Client: The target is a DUF86 domain-containing protein from Cellulomonas: MSTPAERATRALADVARLLDVADRIVARGYDEFVGDDEIAYLATKALLIDLQTACGAFDEEFRAARPRVPWRELKRIRDRLAHHDVSIDKDLLWNVLVRELPVLRADLLAPDR

The starting antibody Fv is: VH: QVQLVQSGAEVKKPGSSVKVSCKASGYTDDYAPYSWVRQAPGQGLEWMGRIVIIYGAANYAQKFQGRVTITADKSTSTAYMELSSLRSEDTAVYYCARTEYDFDSINASDYWGQGTTVTVSS VL: QSVLTQPPSASGTPGQRVTISCSGSSSNSSLYIINWYQQLPGTAPKLLIYDGEPSHRGVPDRFSGSKSGTSASLAISGLQSEDEADYYCAAKLFERGRYVFGGGIKLTVL

Co-folded model of the target and the binder:
């Protein structure tokens, strides 16, 4: 059985990979994101679900050490997105990509010790 | 709390242009869109377009494409709507509105300006 | 030509439950977020229902929304005289993040 530290290391690698994908979506621009092509919109929905799944590997001690990470908010977004009959406002998702995910990267992946 | 304050009422002649301002006070989020909505006397609401300040990107309703220009000034947290080639049918109250998204609850709250009456008459 | 269709008026008596409808064009599959606004006389509109749910905690519990495909409903239970207002549905379109209002419905409380 893997240790909490080993699980956290793998989860951090997954988080970093997913945040790199998010950066590529943002780099394509707002107009493309809200436009007729749904690729970035659907990719963002899947990305946020996978991001919360990766964060599920962190135990309570790990989370308590990082209180500025929006743990509750990430779970609430995932829970809303997991409902198959729900479309999510593209402007709301864009706000998550450009405002919330950079804070998550800073608080979770940056050296802080 | 966000408060939106619009410029004062205007009386214009047909063929001229009008530019309405909308200044936000309080915490401002350059990623949130500012929308412009008008309402002619006794009529319904009509969405004109919006701008996202940080990108300067504006989108317009097809009806107003070519006559409306929506701009913004980041340094003053102010959005502008300019409507050209005015006609009597453009007589209306013009509103700006801003939507703030609640990340925690995945919903939205809106804030509206007080409205600017534009009267187009000869 | 209207993307969203609303009946022009509705009425109810205090305490009654009233349902107000909003229908998207059957040929317009680009509608994806359907909202409801309340406009009291002489005031700016305000967002009441965001995509089928109350937009914020200050919306009274007697207001509720539902949606199915390109159609949506606003329900008001325990109707009160202050609910007499114009109600607009509105939709976000997938294309270019554009927005459209329905024609509005005047709710009279008798």
């Amino acid at each position: 059985m893997s240790t909490p530290a080993e699980r956290a290391t793998r989860a951090l690698a997954d988080v970093a990979r997913l945040l790199d994908v998010a950066d590529r979506i943002v780099a394509r621009g707002y107009d493309e994101f809200v436009g007729d092509d749904e690729i970035a919109y659907l990719a963002t929905k899947a990305l946020l679900i996978d991001l919360q799944t990766a964060c599920g590997a962190f135990d309570e001690e790990f989370r308590a050490a990082r209180p500025r990470v929006p743990w509750r908010e990430l779970k609430r977004i995932r829970d809303r997105l997991a409902h198959h009959d729900v479309s999510i406002d593209k402007d709301l998702l864009w706000n998550v990509l450009v405002r919330e995910l950079p804070v998550l990267r800073a608080d979770l992946l940056a050296p802080d010790r | 709390q966000v408060q939106l304050v619009q410029s004062g009422a205007e009386v214009k002649k047909p063929g001229s242009s009008v530019k309405v301002s909308c200044k936000a006070s309080g915490y401002t989020d350059d990623y949130a869109p500012y929308s412009w909505v008008r309402q002619a006397p006794g009529q319904g609401l009509e969405w004109m377009g919006r701008i996202v300040i940080i990108y300067g990107a504006a989108n317009y309703a097809q009806k107003f494409q070519g006559r409306v220009t929506i701009t913004a000034d980041k340094s003053t947290s102010t959005a502008y709507m300019e409507l050209s080639s005015l006609r009597s049918e453009d007589t209306a109250v013009y509103y700006c509105a801003r939507t703030e998204y609640d990340f925690d609850s995945i919903n939205a709250s809106d804030y509206w300006g007080q409205g600017t009456t534009v009267t187009v008459s000869s | 030509q209207s993307v969203l269709t609303q009946p022009p008026s509705a009425s109810g008596t205090p305490g009654q439950r009233v349902t107000i409808s909003c229908s998207g064009s059957s040929s317009n599959s680009s509608l994806y977020i359907i909202n409801w606004y309340q406009q009291l006389p002489g005031t700016a509109p305000k967002l009441l229902i965001y995509d089928g749910e109350p937009s914020h905690r200050g919306v009274p519990d007697r207001f509720s929304g539902s949606k199915s495909g390109t159609s949506a409903s606003l329900a008001i239970s325990g109707l009160q005289s202050e609910d007499e207002a114009d109600y607009y549905c509105a939709a976000k379109l997938f294309e270019r993040g554009r927005y459209v209002f329905g024609g509005g419905i005047k709710l009279t409380v008798l």

Consultant: All structures and outcomes here are computed predictions, untested by experiment.

Client: Numbering each chain sequentially, with H: and L: marking the antibody's heavy and light chains and target residues unprefixed, what do L:Y32F and L:F94I do?

Consultant: L:Tyr32 rests against Ser87 and L:Phe94 against Glu38 and Tyr41, and both touch and hydrogen-bond to Lys90. Predicted binding is sharply reduced. No reliable pose emerges, so contacts cannot explain the loss.

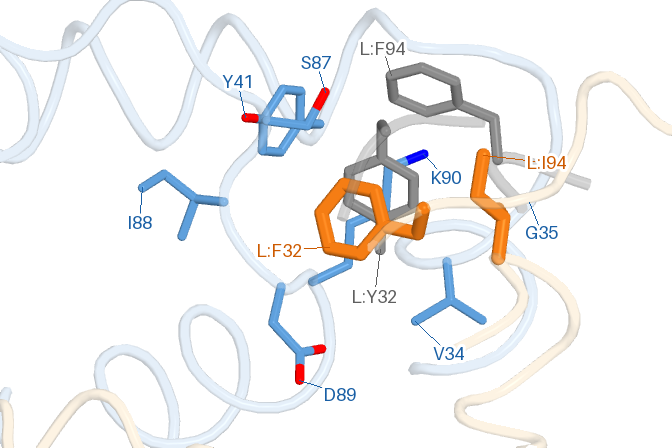
L:F94I and L:Y32F near Tyr41, Ser87 and Lys90, with old side chains gray, new ones orange and target residues blue. Here and below, any dashes link polar atoms that lie close in one sampled model; some don't hold up in repeat predictions, and the text doesn't count them.

Client: What about H:Y101R with L:K92E? H:Tyr101 hydrogen-bonds to Asp89 and touches Asp91 and Leu92, while L:Lys92 forms salt bridges with both aspartates.

Consultant: Predicted binding is reduced. The antibody sits differently, with H:Arg101 grazing Arg99 and L:Glu92 making no lasting contact. The aspartates would plausibly repel the glutamate, though losing the tyrosine may also matter.

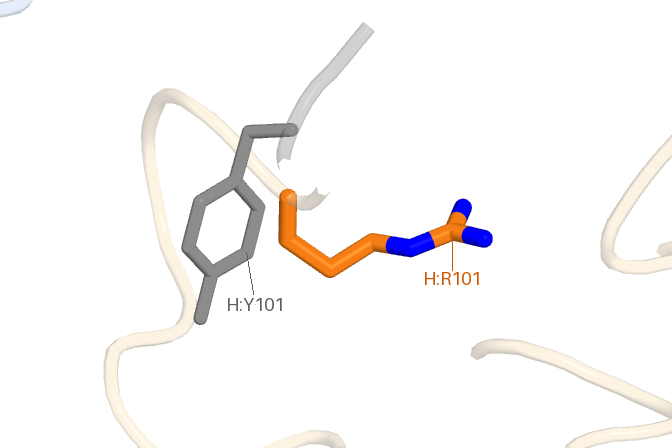
H:Y101R, with the old binder laid onto the new pose.

Client: And H:F103S with L:K92N? H:Phe103 lies against Pro70, Glu73, Ile77, Val96 and Glu100, and L:Lys92 pairs with those aspartates.

Consultant: This design has greatly reduced predicted binding. Its placement is uncertain, but removing both a large hydrophobic side chain and a complementary charge probably costs too much.

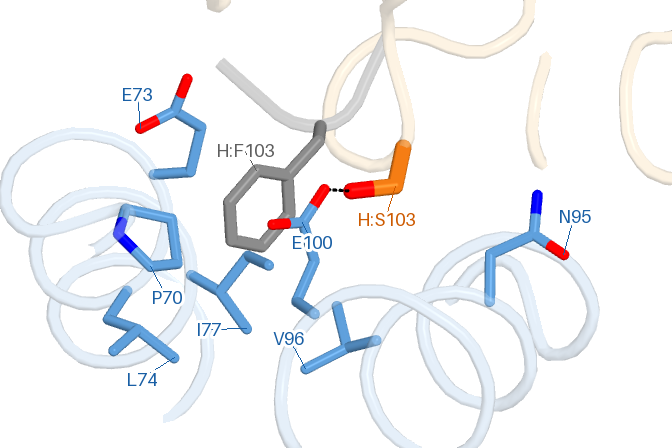
H:F103S near Pro70, Ile77 and Val96.

Client: How do H:Y31F and L:R96L fare? H:Tyr31 contacts Val98 and Arg99, while L:Arg96 only brushes Val34, Gly35 and Asp36.

Consultant: They reduce predicted binding, with no dependable pose to show why. The starting sequence remains the working design.

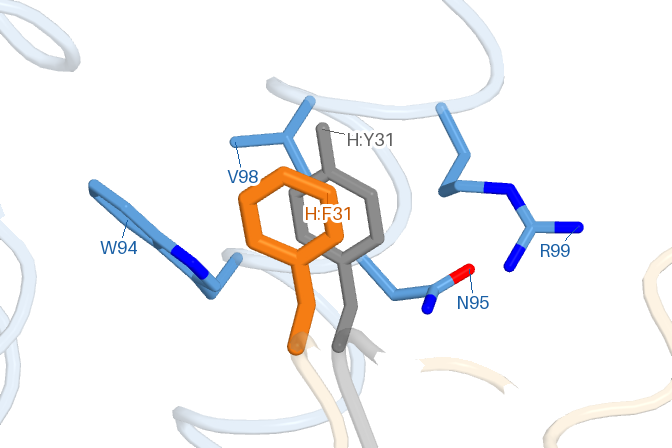
H:Y31F near Val98 and Arg99.

Client: What happens with H:F103L and H:D104R? H:Phe103 covers the patch around Val96, and H:Asp104 forms salt bridges with Arg72 and Arg76 but sits against the negative Glu73.

Consultant: Predicted binding is greatly improved, and this becomes the working design. H:Leu103 fits against Leu92, Asn95, Val96 and Glu100, and H:Arg104 forms a salt bridge with Glu73. Turning repulsion into attraction while keeping hydrophobic packing likely helps, though neither mutation can be credited alone.

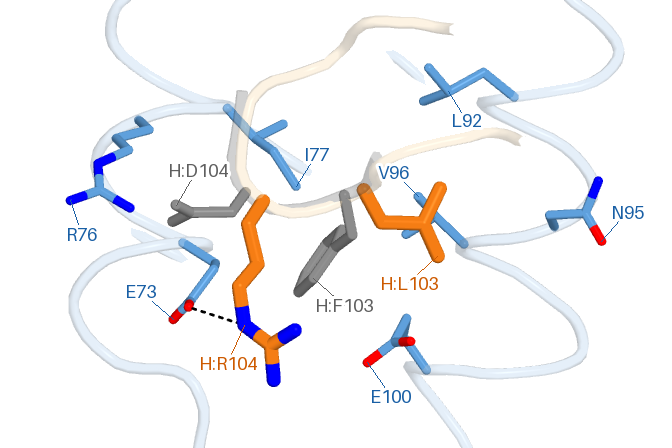
H:F103L and H:D104R near Glu73, Leu92, Val96 and Glu100.

Client: From there, what about L:P54L and L:E95R? L:Pro54 has no stable target contact, and L:Glu95 touches the similarly charged Asp36.

Consultant: Predicted binding is strongly reduced. L:Arg95 does not pair with Asp36, L:Leu54 just reaches Arg80, and H:Tyr101 loses Asp89 and Asp91. The mutations appear to disturb the interface beyond their own positions.

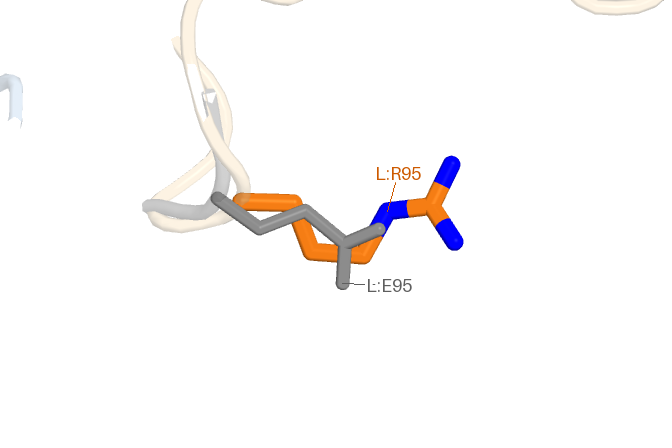
L:E95R, with the old binder laid onto the new pose.

Client: What do L:Y32L and L:I33L give? Both original residues touch Ser87 and Asp89, and L:Tyr32 also hydrogen-bonds to the Lys90 backbone.

Consultant: They give reduced predicted binding. L:Leu32 meets Tyr41 and Ser87 but loses Lys90, while L:Leu33 keeps only Asp89. The leucines seem to follow this target loop less well.

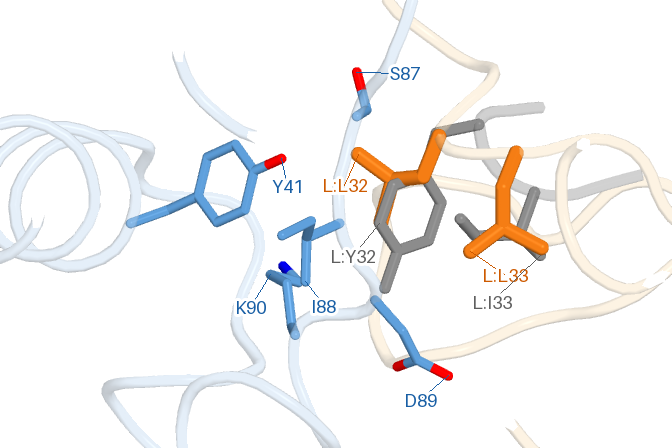
L:Y32L and L:I33L near Ser87, Asp89 and Lys90.

Client: How about H:Y31K and H:Y101W? H:Tyr31 lies on Val98 and Arg99, and H:Tyr101 on Asp89, Asp91 and Leu92.

Consultant: Here predicted binding is reduced. Both replacements keep those neighbours, but H:Lys31 brings positive charge beside Arg99, and H:Trp101 lacks the hydrogen bond to Asp89. Either could account for the loss.

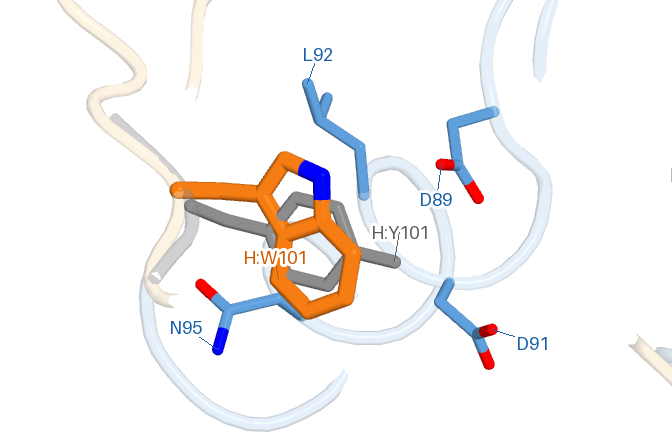
H:Y101W near Asp89, Asp91 and Leu92.

Client: And H:Y55F with L:R96L? H:Tyr55 touches Tyr30 and hydrogen-bonds to Trp94, while L:Arg96 now touches Gly35 and shares a backbone hydrogen bond with Val34.

Consultant: The pair reduces predicted binding. H:Phe55 still meets both aromatic rings, but L:Leu96 merely skims its neighbours, and both hydrogen bonds disappear. Packing alone apparently cannot make up for them.

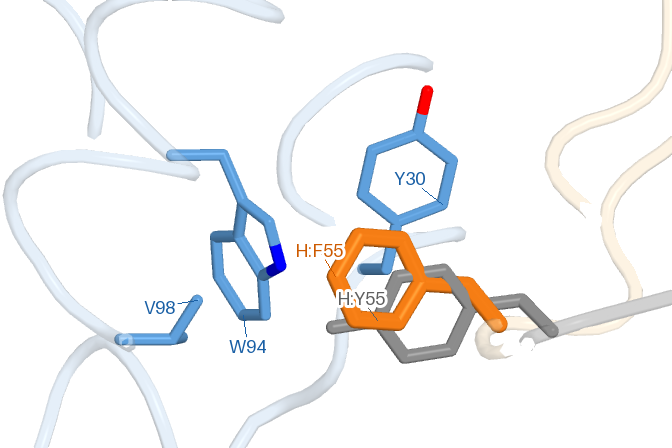
H:Y55F near Tyr30 and Trp94.

Client: What about H:A57S and H:I106W? H:Ala57 hardly reaches Asp31, and H:Ile106 sits among Ile77, Arg80, Ile88 and Leu92.

Consultant: Predicted binding is improved, so both join the working design. H:Ser57 hydrogen-bonds to Asp31 and touches Tyr30. H:Trp106 trades Ile77 for Leu48 and Leu81, and the backbones of H:Arg104 and H:Ser105 gain hydrogen bonds to Arg80. Fuller hydrophobic packing and the added polar contacts may both contribute.

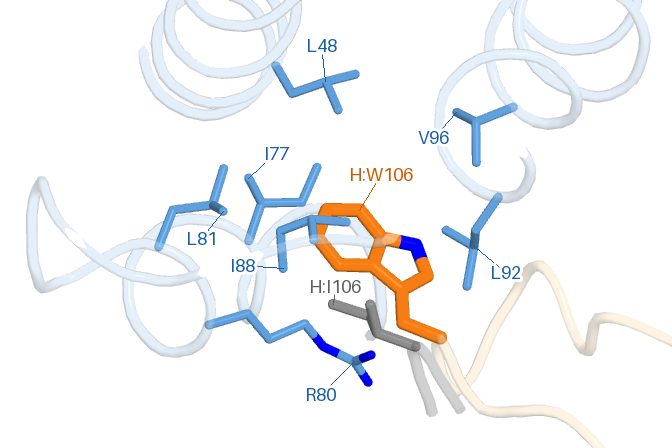
H:I106W near Leu48, Arg80, Leu81, Ile88 and Leu92.

Client: What follows from H:W106L with L:P54L? H:Trp106 occupies that hydrophobic patch, while L:Pro54 still lacks a regular partner.

Consultant: Predicted binding is markedly reduced. H:Leu106 contacts only Ile77 and Arg80, and L:Leu54 grazes Arg80. Leucine probably underfills the patch, but L:P54L also accompanies an earlier large loss and may share responsibility.

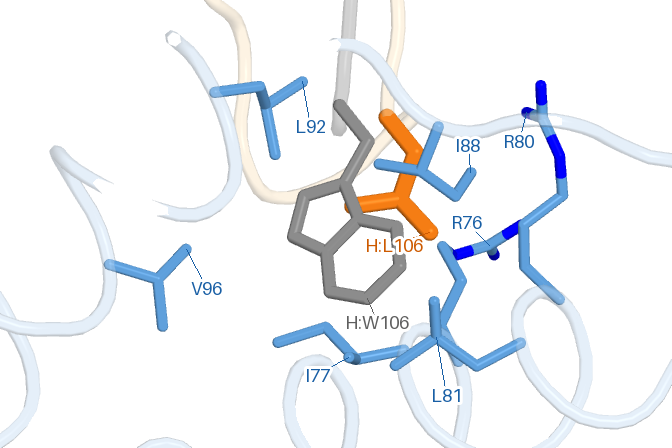
H:W106L near Ile77, Arg80 and Leu81.

Client: How do L:H56P and L:F94N do? L:His56 makes no consistent contact, whereas L:Phe94 leans on Glu38, Tyr41 and Lys90.

Consultant: Together they reduce predicted binding. L:Asn94 retains only the backbone hydrogen bond to Lys90, and L:Pro56 stays off the target. Elsewhere, H:Trp106 loses Leu48 and H:Arg104 loses Arg80. The cause could be the missing ring or an indirect effect of proline.

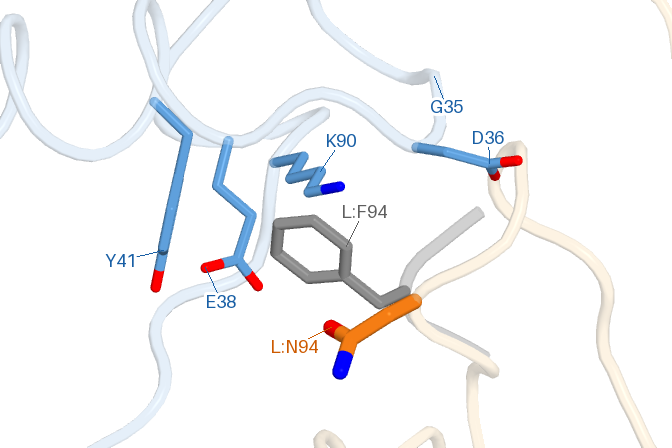
L:F94N near Glu38, Tyr41 and Lys90.

Client: What if that L:F94N mutation comes with H:S105D instead? H:Ser105 hydrogen-bonds to Arg80 through its backbone.

Consultant: Predicted binding is essentially unchanged, and the working design stays. H:Asp105 keeps the backbone bond, while L:Asn94 again loses the ring's packing. This suggests the ring is dispensable and points to L:H56P in the previous design, unless the aspartate compensates here.

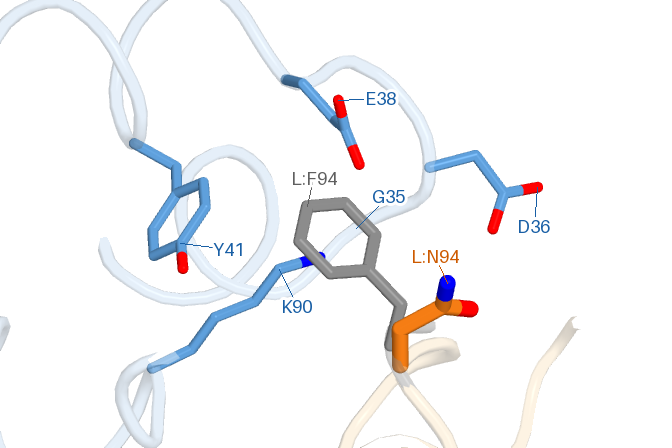
L:F94N with Asp36, Glu38, Tyr41 and Lys90 drawn.

Client: And H:I53L with H:S105D? H:Ile53 has no persistent contact, and H:Ser105 offers just that backbone bond.

Consultant: This leaves predicted binding about unchanged, so neither is kept. H:Leu53 finds no partner, and H:Asp105 holds Arg80 while adding a salt bridge to Arg76. The cost of stripping water from the charges may offset their attraction.

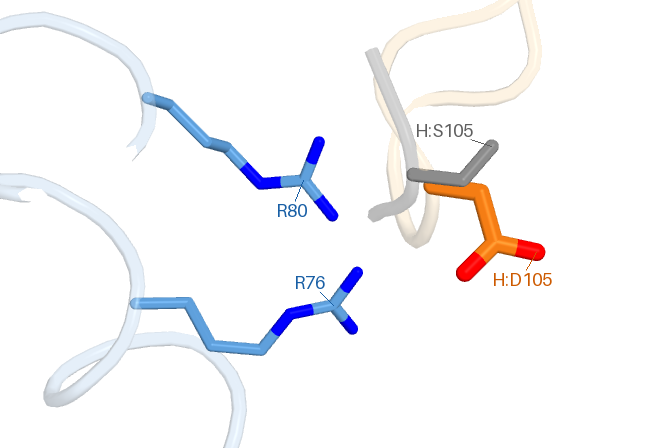
H:S105D near Arg76 and Arg80.

Client: What about L:I33L with L:Y50W? L:Ile33 touches Ser87, Ile88 and Asp89, and the framework residue L:Tyr50 hydrogen-bonds to Asp89.

Consultant: Predicted binding is reduced. L:Leu33 again keeps only Asp89, while L:Trp50 lies against Asp89 and Leu92 without the hydrogen bond. Extra bulk seems a poor substitute for the lost loop contacts.

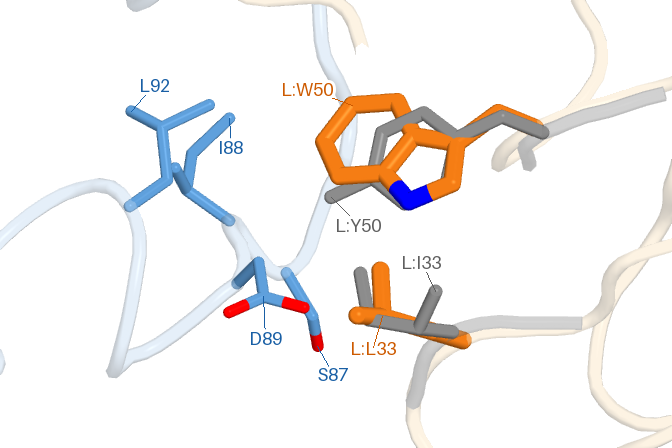
L:I33L and L:Y50W near Ser87, Ile88, Asp89 and Leu92.

Client: Which design is best overall?

Consultant: The one carrying H:A57S, H:F103L, H:D104R and H:I106W, with a confidently modelled interface and greatly improved predicted binding over the start: VH: QVQLVQSGAEVKKPGSSVKVSCKASGYTDDYAPYSWVRQAPGQGLEWMGRIVIIYGSANYAQKFQGRVTITADKSTSTAYMELSSLRSEDTAVYYCARTEYDLRSWNASDYWGQGTTVTVSS VL: QSVLTQPPSASGTPGQRVTISCSGSSSNSSLYIINWYQQLPGTAPKLLIYDGEPSHRGVPDRFSGSKSGTSASLAISGLQSEDEADYYCAAKLFERGRYVFGGGIKLTVL

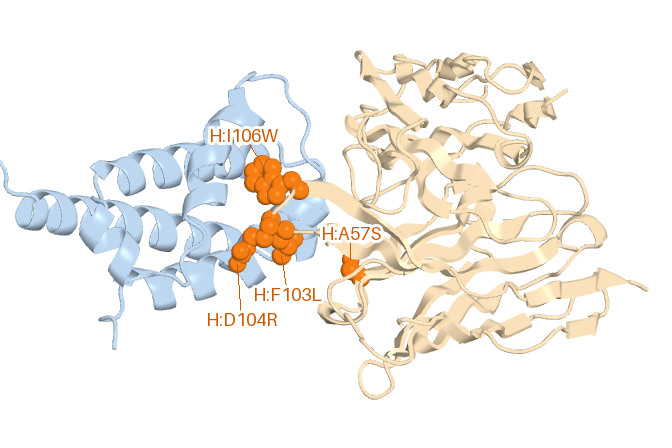
The whole final complex, with the target pale blue, the binder pale orange and the mutated side chains as orange spheres.

Client: So what does this target want from a binder?

Consultant: In the third heavy-chain loop, the predictions favor a large hydrophobic side chain, H:Trp106, against Leu48, Leu81, Ile88 and Leu92, a smaller one, H:Leu103, by Val96, and the positive H:Arg104 near Glu73 and Glu100, its final salt-bridge partner. They also favor the small, polar H:Ser57 beside Asp31.

Around Asp89 and Asp91, they favor keeping the charge of L:Lys92 and the hydrogen bonds of H:Tyr101 and L:Tyr50, with L:Tyr32 and L:Ile33 fitting the loop from Ser87 to Lys90. H:Tyr55 suits Tyr30 and Trp94, and H:Tyr31 suits Val98 and Arg99.

Because the mutations come in pairs, individual preferences remain inferences. With that caveat, the predictions favor leaving those tyrosines intact and avoiding serine at H:103, leucine at H:106, negative charge at L:92, positive charge at H:31, and the substitutions L:P54L, L:H56P, L:E95R and L:R96L.